# Shaping a minibinder against the toxin RelE

Our target is the addiction module toxin RelE from Bacteroidota: MNVEIVISDNFRREAKKYLKKFRSLKEELAAFQESLLINPKQGVRITESVFKVRLSSKSKGKGKSGGFRIITYVVEVIEDENNHLQTVVTLLSIYDKSEISTLSDSEIKALIDDLEAIEGEETDDV

We start from this 66-residue minibinder: QLDYSEEELARIAQRFLNILGPMLQRIRRLADQGGDPEEIRKQYKEYRKLRRLMIRQLQRREFLFQ

The site is a set of target strands, rich in valine and bordered by charged helices. The binder lays two helices across it. Helix 1 meets target Glu4, Val77 and Val88. From helix 2, Leu53 rests on target Val6 and Leu115, while Gln57 hydrogen-bonds to the backbone of target Ile5 and Ile7. The binder's tail then runs past target Arg12 toward Gln33.

Every structure and outcome we discuss is a computed prediction, untested at the bench. Each candidate is made from the running best, initially the starting design, and residues belong to the binder unless identified as the target's.

## Helix 2 and the target's first strand

Candidate 1 makes Lys45Arg and Arg52Lys in helix 2, and predicted affinity holds about level. Arg45 forms a salt bridge with target Glu116, and Lys52 leaves target Ile118 to pair with Glu121. Such pairs may gain little when water competes for them. We keep the starting design.

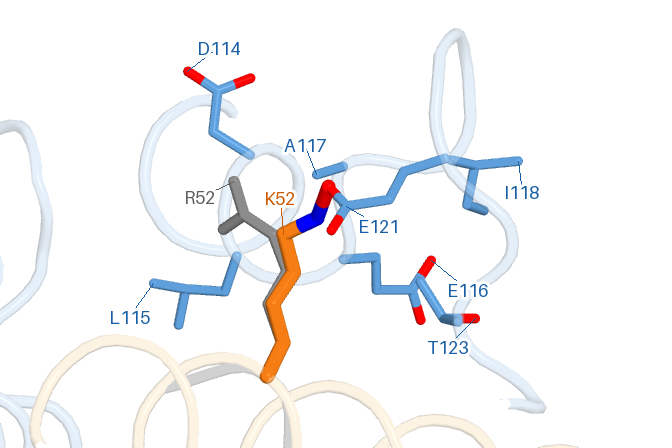
Arg52Lys near target Glu116, Ile118 and Glu121, with the old side chain gray, the new one orange and target residues blue. Here and below, any dashes link polar atoms that lie close in one sampled model; the discussion ignores those that don't recur across predictions.

Candidate 2, Gln57Arg with Gln66Pro at the tail's tip, is predicted to bind far worse. It cannot be placed reliably, so we have only the old contacts to reason from. Gln66 merely grazes target Lys26, whereas Gln57 bonds to the target's backbone, making it the likelier loss.

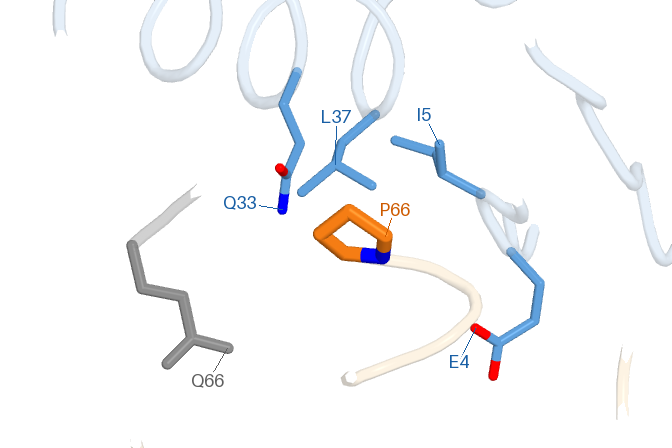
Gln66Pro overlaid on the earlier pose, near target Ile5 and Gln33.

With Leu50Ile and Gln57Ser in candidate 3, predicted affinity falls sharply. No dependable binding arrangement emerges. Isoleucine could alter the packing on target Val88, and serine may be too short to reach the backbone that glutamine holds.

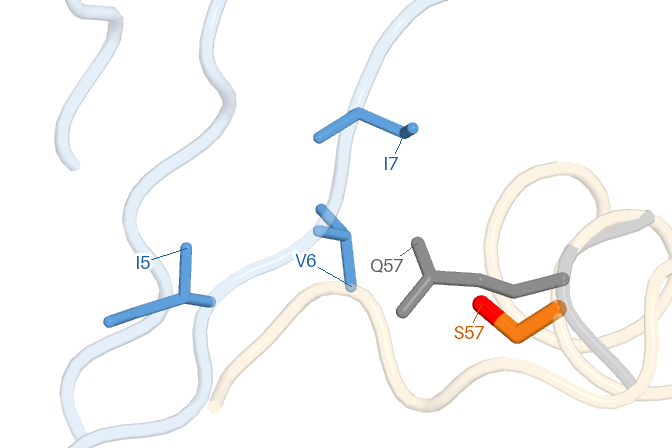
Gln57Ser on the earlier pose, beside target Ile5, Val6 and Ile7.

Candidate 4 pairs Gln57Ile with Arg60Asp at the end of helix 2 and is predicted to bind much worse. Its placement is uncertain, but an isoleucine side chain cannot hydrogen-bond, and aspartate could repel target Asp9, the salt-bridge partner of Arg60.

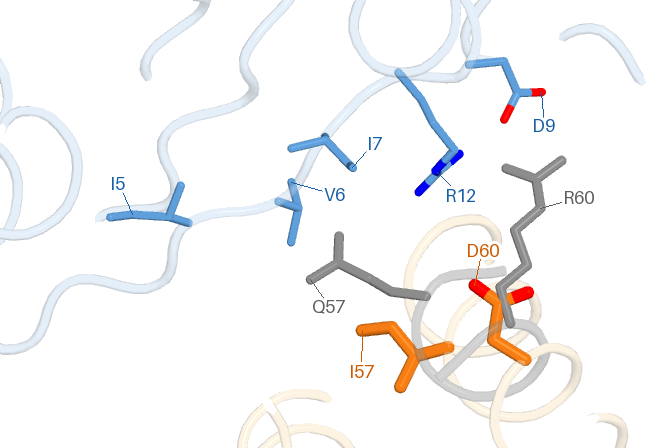
Gln57Ile and Arg60Asp on the earlier pose, with target Ile7, Asp9 and Arg12.

Phe16Leu, Arg51Tyr and Glu62Ala, spanning both helices and the tail, make candidate 5, whose predicted affinity falls steeply. We get no trustworthy complex. Phe16 ordinarily leans on target Glu4 and Glu62 pairs with target Arg12, while Arg51 is peripheral, but we cannot separate their effects.

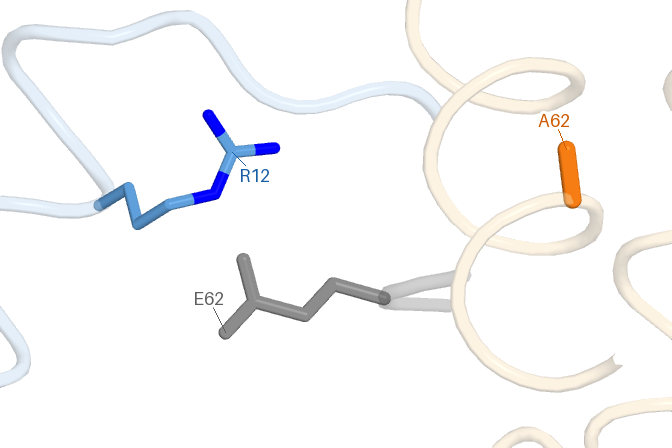
Glu62Ala on the earlier pose, next to target Arg12.

Candidate 6 carries Leu53Tyr and, in the tail, Leu64Ile; it is predicted to bind far worse. Leu53 nestles among target Val6, Ser8, Thr90 and Leu115, where tyrosine may not fit. With the new geometry unresolved, disturbing Leu64 against target Ile5, Ile7 and Gln33 remains another explanation.

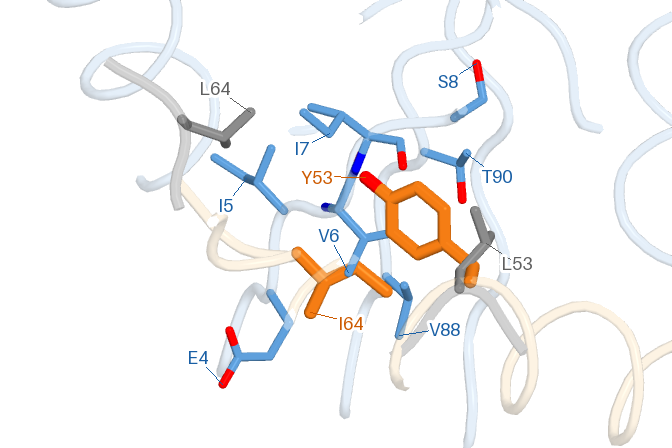
Leu53Tyr and Leu64Ile on the earlier pose, with target Val6, Ile7 and Thr90.

## Target Arg12 and the flanks of the site

In candidate 7 we have Leu50Ile and Arg60His, and predicted affinity rises. Position 50 shifts its packing from target Val88 to Val75. His60 gives up the salt bridge to target Asp9 but stays against target Arg12, plausibly relieving repulsion between arginines. Gln57 also gains a hydrogen bond to that target arginine. Both mutations enter the running best, and the tolerance of Ile50 points to serine as candidate 3's problem.

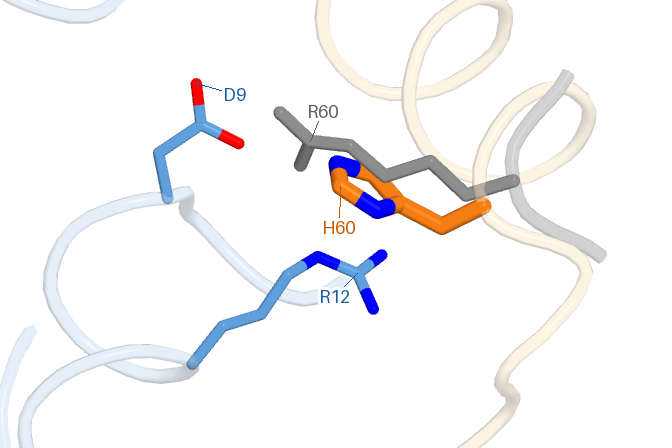
Arg60His beside target Asp9 and Arg12.

Candidate 8, Ile19Arg in helix 1 plus Gln66Val, is predicted to bind much worse. Ile19 sits against target Glu4, Gln86 and Val88, and a long, charged side chain probably suits that spot poorly. No reliable structure confirms this, and Gln66, now resting on target Gln33, changes too.

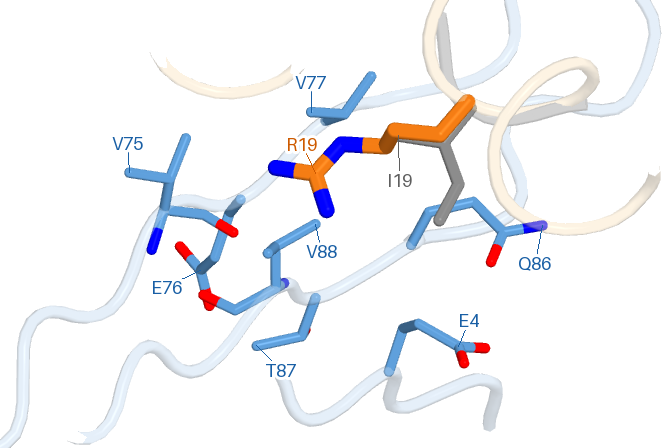
Ile19Arg on the earlier pose, among target Glu4, Gln86 and Val88.

Arg26Lys in helix 1 and Arg52Tyr, candidate 9, leave predicted affinity essentially unchanged. Lys26 drops arginine's bonds to target Asp80 and the Ile78 backbone. Tyr52 trades a salt bridge with target Glu122 for packing on Leu115 and Ala117. These contacts may be dispensable, or the changes may cancel. Neither mutation is kept.

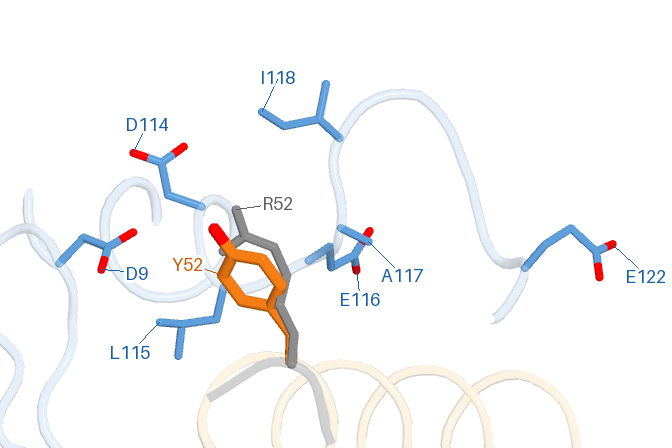
Arg52Tyr near target Leu115, Ala117 and Glu122.

Candidate 10 alters the tail with Glu62Asp and Leu64Pro and is predicted to bind better. In the running best, Glu62 only skims target Arg12 and Leu64 has no lasting partner. The shorter Asp62 settles against that arginine in a salt bridge, while Pro64 brushes target Ile7 and may stiffen the tail. We carry both forward.

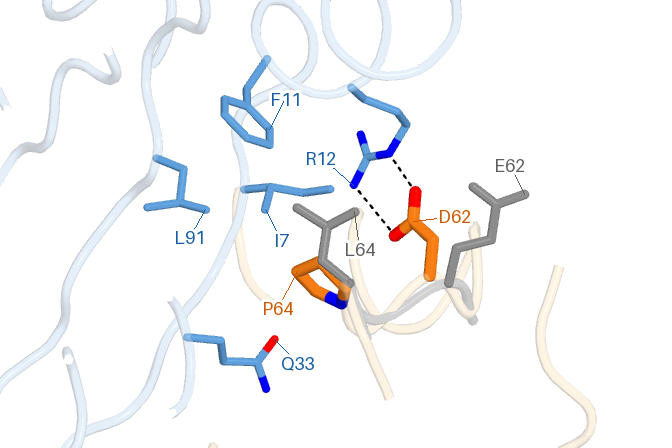
Glu62Asp and Leu64Pro with target Ile7, Phe11 and Arg12.

## The strand face and the binder's tail

For candidate 11, with Pro22Ile, Lys45Arg and Met54Phe, predicted affinity rises. Ile22 extends proline's contact with target Glu79 to Val77 and Gln86, and may make helix 1 more regular. In helix 2, Phe54 presses on target Val6 and Val88, which methionine hardly reaches. Arg45 only grazes target Glu116, so fuller nonpolar packing is the likelier cause. All three join the running best.

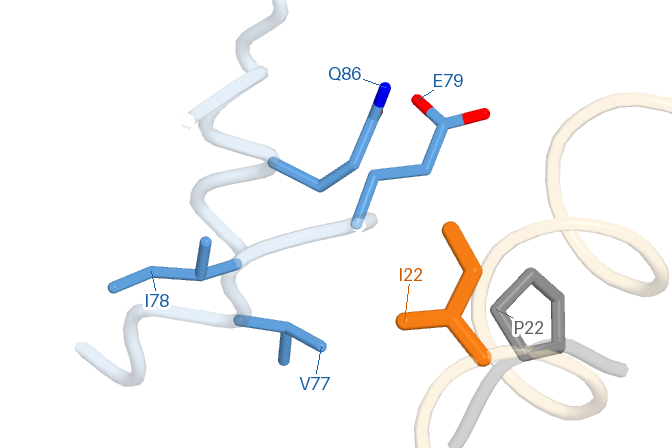
Pro22Ile beside target Val77, Glu79 and Gln86.

Candidate 12 combines Arg51Val, Phe63Leu and Phe65Tyr, and predicted affinity falls a long way. Position 51 stays clear of the target. In the tail, Leu63 keeps target Ile7 but exchanges Ile5 and Gln33 for Arg12, while Tyr65 adds target Lys26 and Leu29. Losing the ring at 63 may matter, though Ile19 and Glu46 lose packing too.

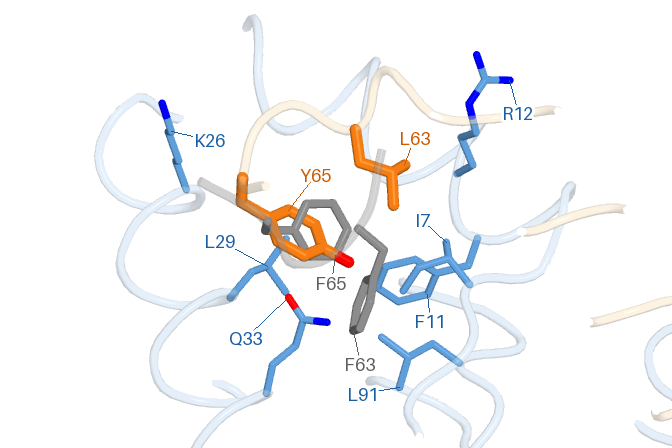
Phe63Leu and Phe65Tyr among target Ile7, Arg12, Lys26 and Gln33.

Arg52Ala and Asp62Leu give candidate 13, which is predicted to bind worse. Alanine removes the salt bridge Arg52 now makes with target Asp9. Leu62 still touches target Arg12 but cannot complement its charge. Since position 52 has tolerated other replacements, the missing acid is the stronger suspect.

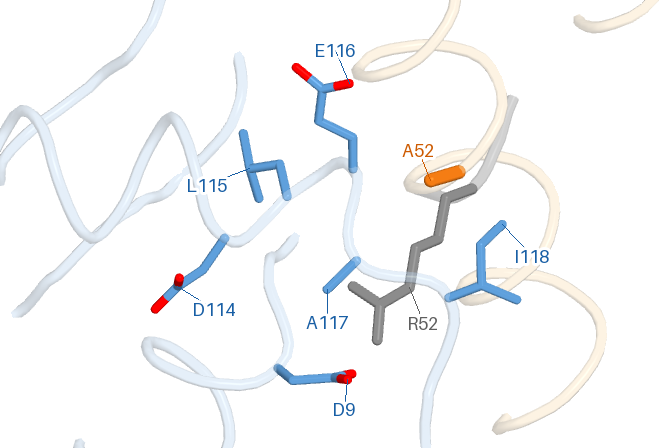
Arg52Ala near target Asp9, Leu115 and Glu116.

## The polar contacts along helix 2

Candidate 14 has Leu2Pro near the amino terminus, with Lys49Ile and Gln59Glu in helix 2, and predicted affinity scarcely moves. Positions 2 and 59 never engage the target steadily. Ile49 retains target Leu115 and Glu116 but loses Ile112. New salt bridges from Arg45 may offset Glu46 letting go of target Tyr73 and Val75. The running best stands.

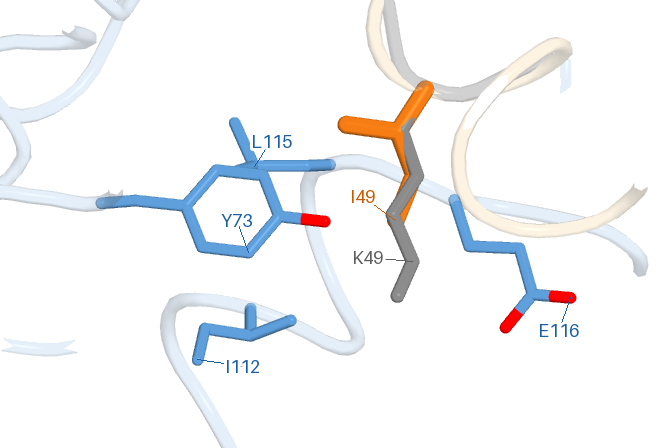
Lys49Ile with target Ile112, Leu115 and Glu116.

Candidate 15, Glu46Thr with Gln57Asp, is predicted to bind about as well as the running best. Thr46 keeps target Val75 but loses Tyr73. Asp57 preserves the hydrogen bond to the target's Ile7 backbone and adds a salt bridge with Arg12, suggesting that glutamine is replaceable when that backbone bond survives. We adopt neither mutation.

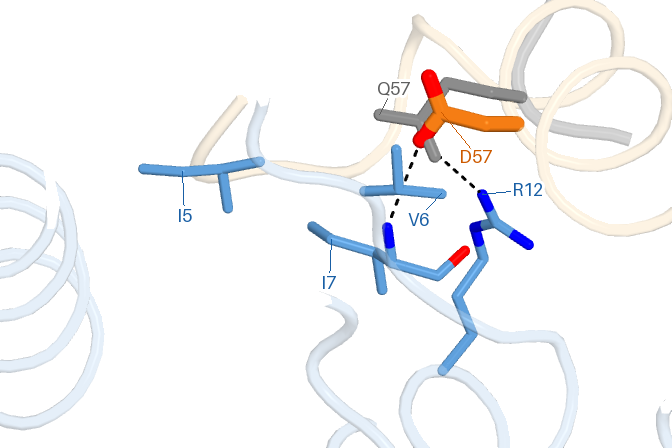
Gln57Asp beside target Val6, Ile7 and Arg12.

With Phe54Ile and Phe65Pro, candidate 16 sees predicted affinity fall sharply. Ile54 no longer reaches target Val6 and Val88, Pro65 scarcely meets target Gln33, and the binder shifts position. Either aromatic ring, or both, may help seat it.

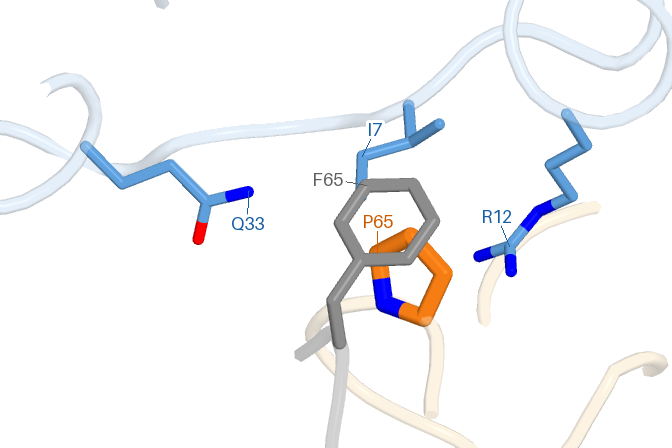
Phe65Pro near target Ile7 and Gln33, with the old binder overlaid on the new pose.

Candidate 17 brings Arg56His, Asp62Ala and Gln66Val and is predicted to bind worse. His56 hydrogen-bonds to target Asp9 and Arg12, replacing a salt bridge to the former and a like-charge encounter with the latter. Val66 picks up target Gln33, but Ala62 loses target Arg12 altogether. As in candidate 13, removing the acid is a plausible cost.

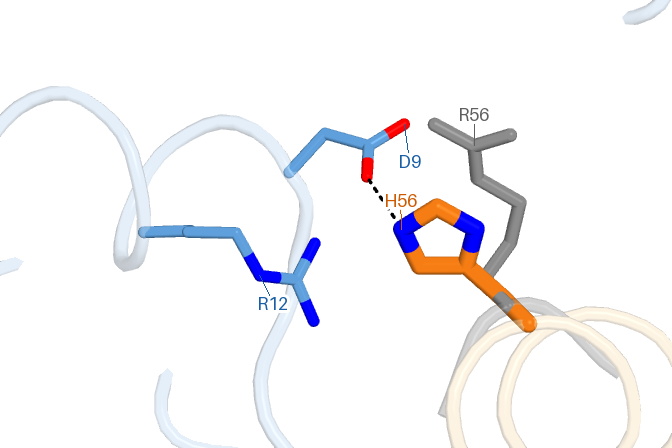
Arg56His with target Asp9 and Arg12.

In candidate 18, Lys49Ile accompanies Gln57Glu, and predicted affinity falls. Ile49 swaps target Ile112 for Tyr73. Glu57 pairs with target Arg12 but abandons Val6 and the Ile7 backbone. Because Ile49 is tolerated in candidate 14, we infer that the new salt bridge does not make up for leaving the strand.

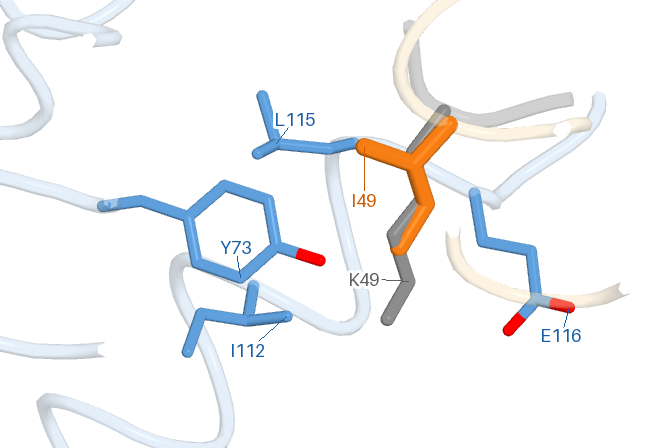
Lys49Ile among target Tyr73, Ile112, Leu115 and Glu116.

## What this surface wants from a binder

The overall best is candidate 11, predicted to bind far better than the start, with a confidently modelled interface. It carries Pro22Ile, Lys45Arg, Leu50Ile, Met54Phe, Arg60His, Glu62Asp and Leu64Pro.

Here is its sequence: QLDYSEEELARIAQRFLNILGIMLQRIRRLADQGGDPEEIRKQYREYRKIRRLFIRQLQHRDFPFQ

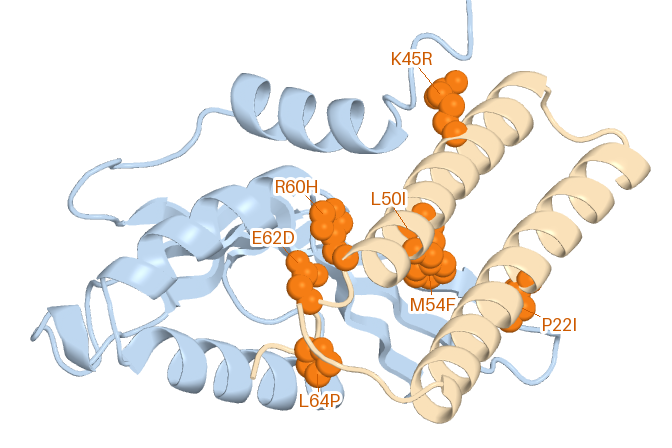
The whole final complex, with the target pale blue, the binder pale orange and side chains that differ from the start as orange spheres.

Because the mutations arrive in groups, lessons about single positions remain inferences. The predictions favor nonpolar cover over the target's valines: isoleucine at binder positions 19, 22 and 50, leucine at 53 and phenylalanine at 54, with Phe63 and Phe65 in the tail. At 57 they favor a side chain that hydrogen-bonds to the target's Ile7 backbone, as glutamine and aspartate do. Around target Arg12, they favor histidine at 60 and aspartate at 62, with proline nearby at 64.

Reshuffling the salt bridges at 26, 45 and 52 shows little predicted benefit. The changes the predictions disfavor are adding charge at 19, adding bulk at 53, replacing the phenylalanines at the interface, removing the acid at 62 and giving up the backbone hydrogen bond at 57.